Engineer: A leucine on a short target helix lies in the middle of this site, facing the binder's CDR loops. The target is an extensin-like C-terminal domain-containing protein from the Telluria group, possibly just one domain of it.

Its sequence is: MPQPSAACKRALADATALCPNRNREADGLMGDSAHQQRKSDHNDGNAFDLTHDPESGVDCNLFSKLALLDFRVSYVIWNRQIYNADLAAKGWRPYTGKNGHTHHMHVSVRADLRDIGSPWPWASLES

The starting binder is a nanobody: ELQLVESGGGLVQAGGSLTVSCAASGRSISNYDLGWSRQAPGKERELVAVILDDGRRVYADTVKGRFTISRDNAKNTLYLQMNSLKPEDTAMYYCAAADLDPDSGRYWGQGTQVTVSG

Analyst: That is target Leu69, numbering each chain sequentially rather than by an antibody scheme. Every structure here is a model, and every effect on binding is computed rather than measured. Each variant is compared with the incumbent, the best design so far.

Engineer: What does Arg106Trp do in the binder's CDR3?

Analyst: It is predicted to be strongly deleterious. The arginine hydrogen-bonds to the backbone of target Leu68, Asp70 and Val73 and rests against Ala85. With tryptophan, no reliable binding pose emerges. Arginine can donate hydrogen bonds to several carbonyls at once, which an indole cannot, and that probably matters here.

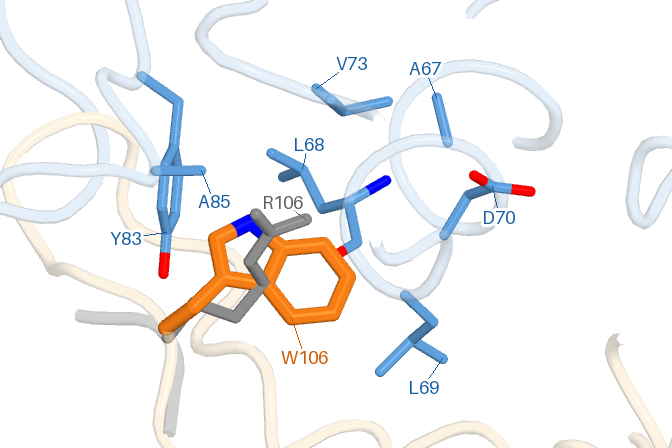
Arg106Trp laid onto the earlier pose, with the old side chain gray, the new one orange, and target residues including Leu68, Asp70 and Val73 blue. Only one of the repeated predictions is pictured each time, with dashes for its possible hydrogen bonds; the discussion ignores those that don't recur across predictions.

Engineer: And Ala96Tyr, at the base of CDR3?

Analyst: Predicted affinity is far lower. The alanine only grazes target Leu69, and the tyrosine variant cannot be placed with confidence. There may simply be no room for a ring.

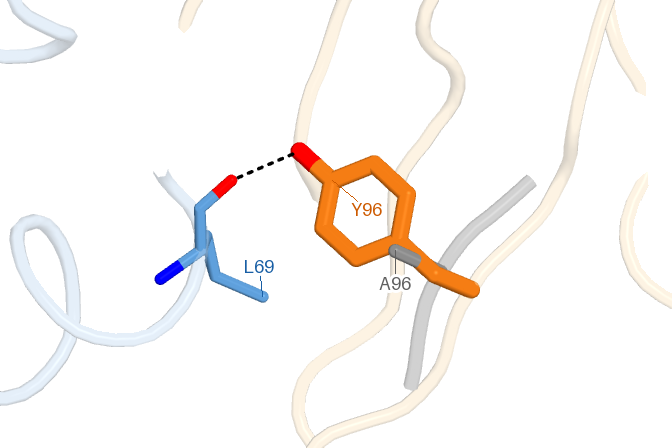
Ala96Tyr beside target Leu69.

Engineer: What about Asp33Asn in CDR1 together with Arg106Ala?

Analyst: The pair is expected to hurt. Position 33 loses its salt bridge to target Lys65, and the arginine's network gives way to a backbone hydrogen bond with target Tyr83. Binder Ala98 gains packing against target Leu68 and Leu69, but binder Lys64 and Leu100 lose interactions with target Ser124 and Trp92, respectively. Either mutation could account for the decline.

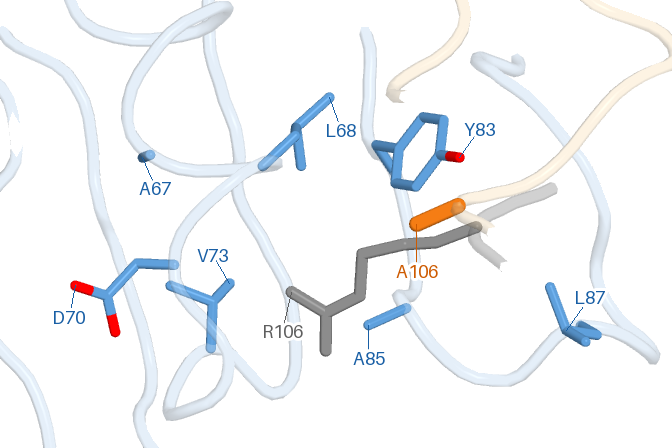
Arg106Ala with target Leu68, Asp70, Val73 and Tyr83.

Engineer: How does Val58Trp fare in CDR2?

Analyst: It is predicted to weaken binding. Valine lies against target Ser124 and Leu125. Tryptophan keeps both and adds packing and a hydrogen bond to the backbone of target Pro121. Nearby binder residues also gain contacts, although Arg56 leaves target Leu62. The contacts do not readily explain the result, and a richer set of them need not mean a better design.

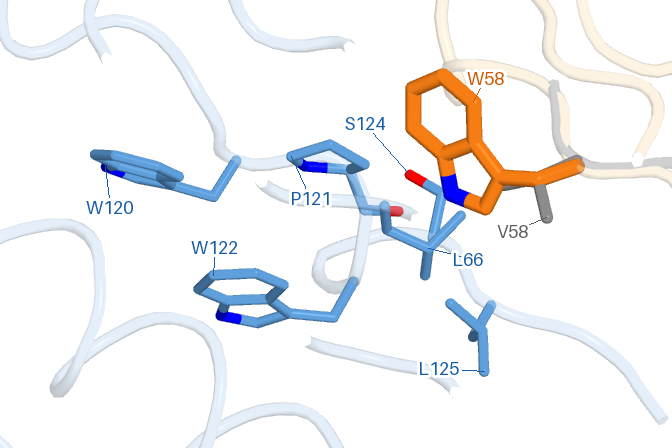
Val58Trp among target Pro121, Ser124 and Leu125.

Engineer: And Leu52Trp, in the same loop?

Analyst: That is expected to hurt badly. Leucine lightly brushes target Leu62 and Leu66, while tryptophan leaves the complex without a dependable pose. Both are hydrophobic, so size or shape is the likelier problem.

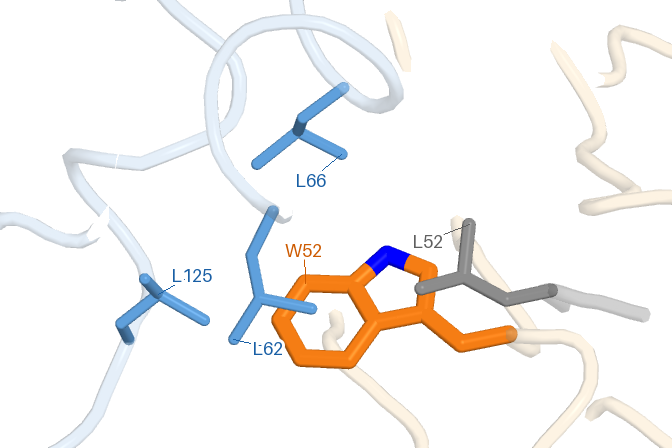
Leu52Trp near target Leu62, Leu66 and Leu125.

Engineer: Suppose Asp53Glu in CDR2 comes with Arg106Ser?

Analyst: Predicted binding is much weaker. In the incumbent, Asp53 forms a salt bridge with target Lys65, but the variant's placement is uncertain. Glutamate keeps the charge with a longer reach, whereas serine cannot span the backbone groups that arginine binds. That makes serine the likelier cause, though it is not isolated.

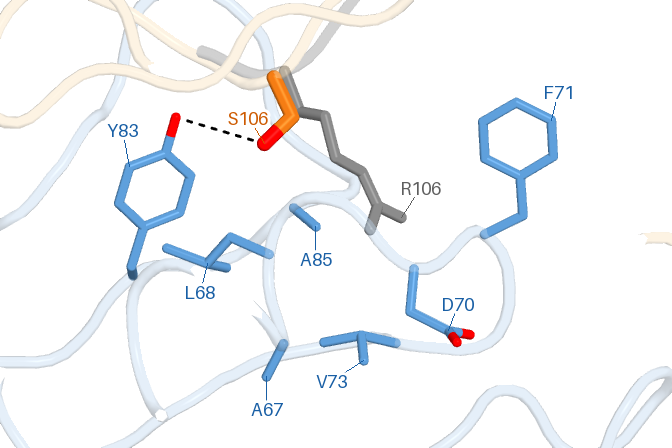
Arg106Ser with target Leu68, Asp70 and Val73.

Engineer: What happens with Arg56Leu in CDR2?

Analyst: It is predicted to be beneficial, and this variant becomes the incumbent. Both side chains sit against target Leu62, but leucine plausibly suits that nonpolar partner better because it brings no charge needing water. Binder Asp33 also loses its salt bridge to target Lys65, which suggests that pairing is dispensable.

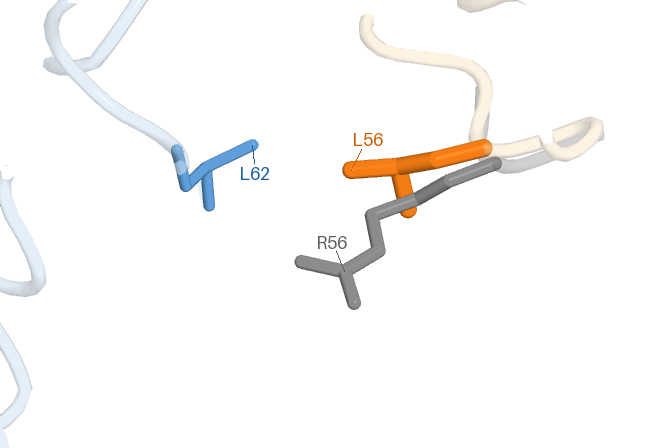
Arg56Leu beside target Leu62.

Engineer: How about Leu34Lys in CDR1 with Arg106Asn?

Analyst: Together they are predicted to be highly deleterious, and no convincing pose forms. Leu34 has only a faint contact with target Leu69. This position usually points into a nanobody's core, where a charge could disturb the fold. Asparagine, meanwhile, lacks arginine's reach toward the target backbone. Both may contribute.

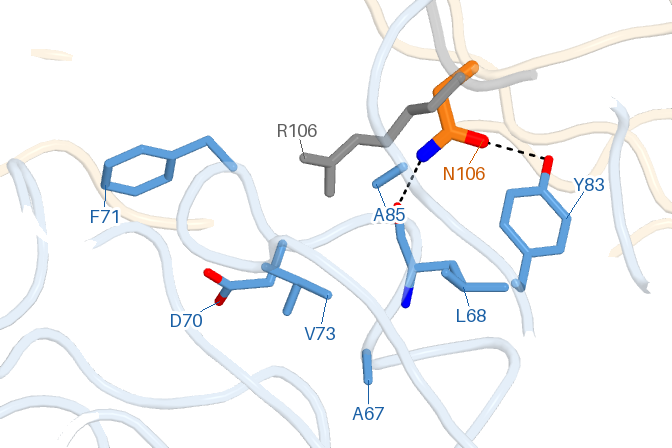
Arg106Asn with target Leu68, Asp70, Val73 and Ala85.

Engineer: What do Asp33Gly and Leu34Ile do together?

Analyst: Predicted affinity is higher, so both join Leu56 in the incumbent. Asp33 lies against target Leu69 in the preceding design, whereas glycine hardly reaches it. Position 34 stays in marginal contact with the same leucine. Removing an unpaired carboxylate from a hydrophobic surface could explain the gain, but the two mutations share the credit.

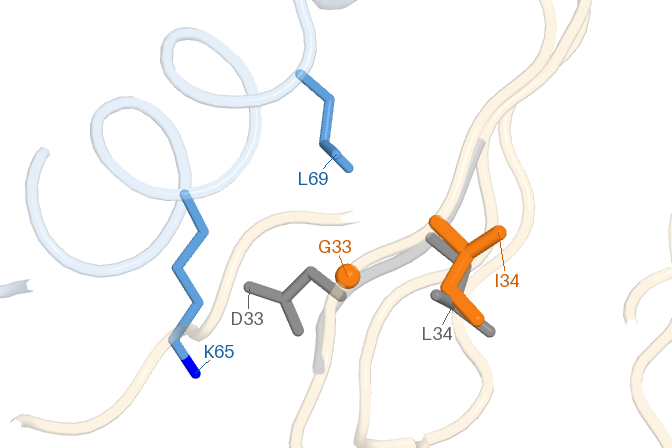
Asp33Gly and Leu34Ile near target Lys65 and Leu69.

Engineer: And Gly33Glu from there?

Analyst: It is predicted to weaken binding sharply. Glycine just skims target Leu69, and with glutamate the binder has no well-defined placement. Target Lys65 might look like an inviting partner for an acid, but the bulk and charge near Leu69 seem to cost more than any pairing returns.

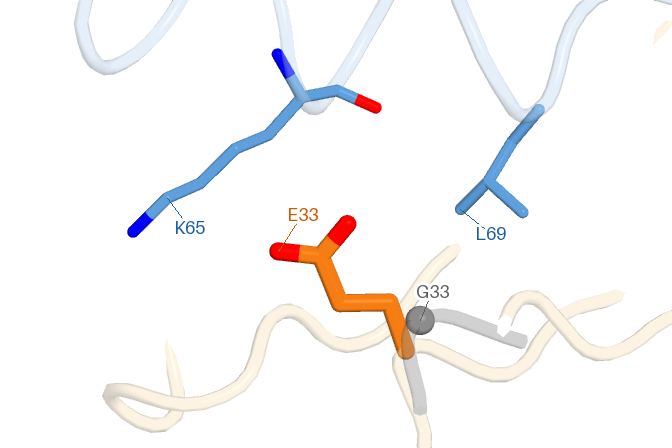
Gly33Glu with target Lys65 and Leu69.

Engineer: In CDR3, what about Ala98Ser with Leu100Val?

Analyst: The combination is expected to hurt greatly. Ala98 sits just within reach of target Leu68, Leu69 and Tyr83, and Leu100 leans on target Lys65. The variant gives no trustworthy pose. Serine may put a hydroxyl in a greasy spot, or valine may fall short of the lysine, but the effects cannot be separated.

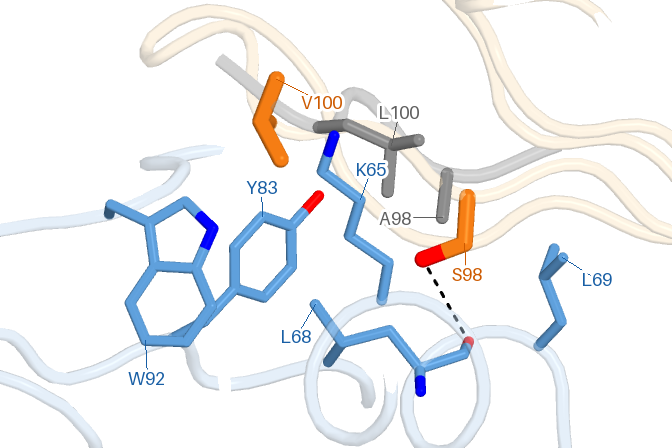
Ala98Ser and Leu100Val with target Lys65, Leu68, Leu69, Tyr83 and Trp92.

Engineer: What follows from Ile34Leu and Val58Thr?

Analyst: They are predicted to strengthen binding, and both carry forward. Position 34 returns to leucine, still at the fringe of target Leu69. Position 58 trades valine's contact with target Ser124 for packing against target Pro121 and a hydrogen bond to its backbone. Binder Ala98 settles onto target Leu68 and Leu69, while binder Asp53 loses its salt bridge to target Lys65.

Threonine offers a hydroxyl at about valine's size. Tryptophan bonds to that backbone too, yet lowers predicted affinity, so any benefit may depend on making the bond with little bulk. No variant isolates threonine's share.

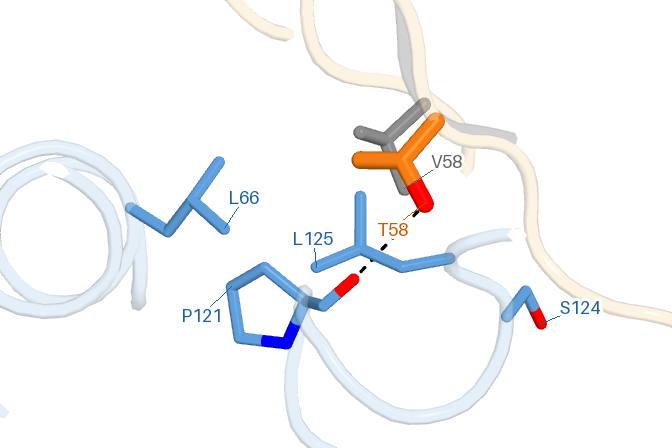
Val58Thr among target Leu66, Pro121, Ser124 and Leu125.

Engineer: How do Leu100Ile and Arg106Asp compare with that incumbent?

Analyst: Predicted affinity falls a long way, and the pose is unresolved. Isoleucine reshapes the side chain that meets target Lys65. Aspartate is the more drastic change, since its carboxylate cannot donate hydrogen bonds and would probably repel the target carbonyls that arginine engages.

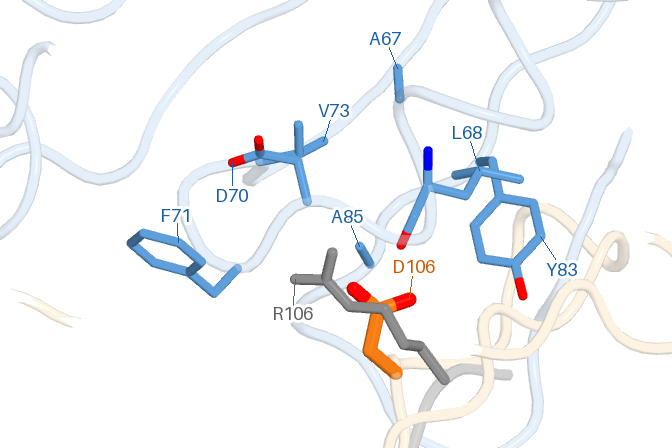
Arg106Asp laid onto the earlier pose, with target Leu68, Asp70 and Val73.

Engineer: And Asp99Phe with Pro102Tyr, both in CDR3?

Analyst: They are predicted to be about neutral, so the incumbent stays. Position 99 keeps its hydrogen bond to target Tyr83, made through the binder's backbone. Proline scarcely meets target Lys90 and Trp92, whereas tyrosine packs against Trp92. Binder Asp101 and Asp103 also gain main-chain hydrogen bonds with target Trp92 and Lys90, respectively. Why these additions bring no net gain is unclear.

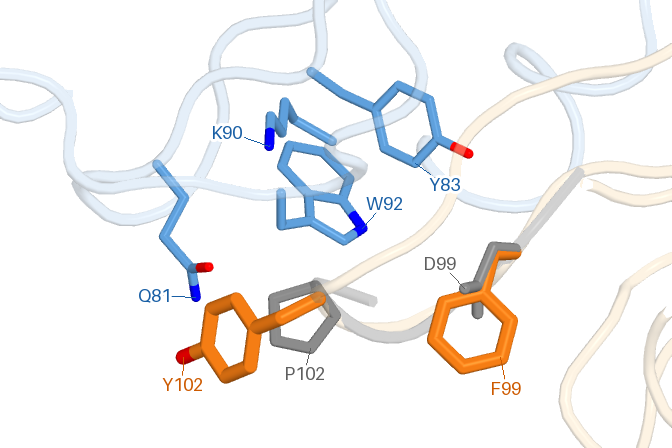
Asp99Phe and Pro102Tyr with target Gln81, Tyr83, Lys90 and Trp92.

Engineer: What about Leu34Val with Gly105Asp in CDR3?

Analyst: That variant is predicted to be severely deleterious. Position 34 remains barely in contact with target Leu69. Position 105 loses its backbone hydrogen bond to target Tyr83 and meets target Ala89 instead. Binder Thr58 shifts from target Pro121 to Leu125, losing its hydrogen bond, although binder Asp53 regains its salt bridge. Glycine may permit a loop shape that aspartate disrupts, but the valine could contribute too.

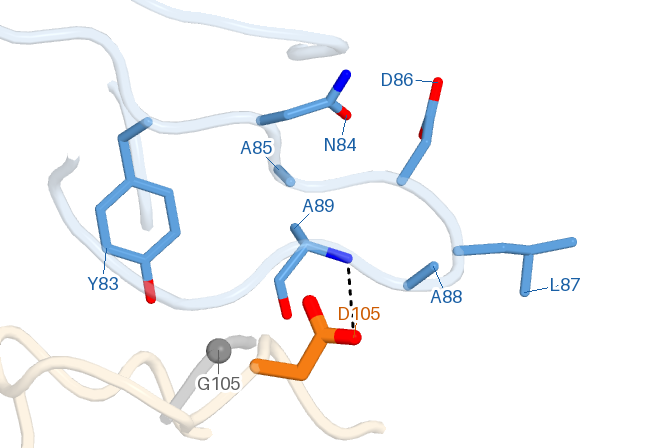
Gly105Asp near target Tyr83, Ala85 and Ala89.

Engineer: And Gly33Leu with Leu56Val?

Analyst: Predicted affinity is much lower. Leu33 presses against target Lys65 and Leu69, but the shorter Val56 lets go of target Leu62. Binder Leu52, Thr58 and Ala98 lose packing against target Lys65, Pro121 and Leu68, respectively. Binder Asp53 pairs with target Lys65 and binder Lys64 meets target Ser124, apparently without compensating. Bulk at 33 may wedge the surfaces apart, lost reach at 56 may matter, or both.

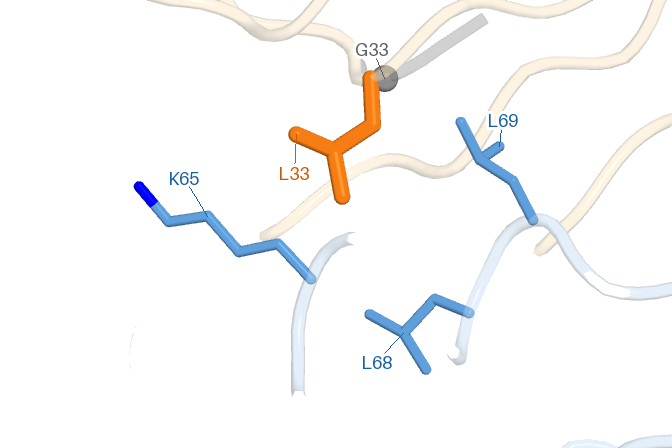
Gly33Leu with target Lys65, Leu68 and Leu69.

Engineer: Which design is best overall?

Analyst: The one carrying Asp33Gly, Arg56Leu and Val58Thr. Its predicted binding is far stronger than the starting design's, and its interface is modelled with confidence.

Its sequence is: ELQLVESGGGLVQAGGSLTVSCAASGRSISNYGLGWSRQAPGKERELVAVILDDGLRTYADTVKGRFTISRDNAKNTLYLQMNSLKPEDTAMYYCAAADLDPDSGRYWGQGTQVTVSG

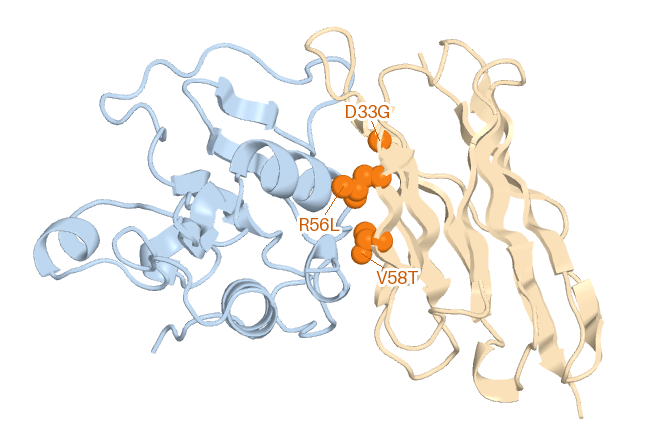
The whole final complex, with the target pale blue, the binder pale orange and the side chains that differ from the start as orange spheres.

Engineer: So what does this target want from a binder?

Analyst: The predictions favor arginine at binder position 106, donating hydrogen bonds to the backbone of target Leu68, Asp70 and Val73. Every variant replacing it fares worse, though only tryptophan appears alone. The CDR3 backbone also holds target Tyr83 and Gly91, with glycine the safer choice at 105. In the framework, binder Arg45 and Trp108 cover target Phe71, and binder Leu47 meets target Pro121.

Along the target helix from Leu62 to Leu69, they favor modest nonpolar side chains: binder Val50, Leu52, Leu56, Ala98 and Leu100, with glycine at 33. Beside target Pro121, the preferred design has a compact hydrogen-bond donor, Thr58. Salt bridges to target Lys65 appear optional. The predictions argue against glutamate at 33 and large aromatics at 52, 58 or 96, and, less certainly, against lysine at 34, serine at 98 or aspartate at 105.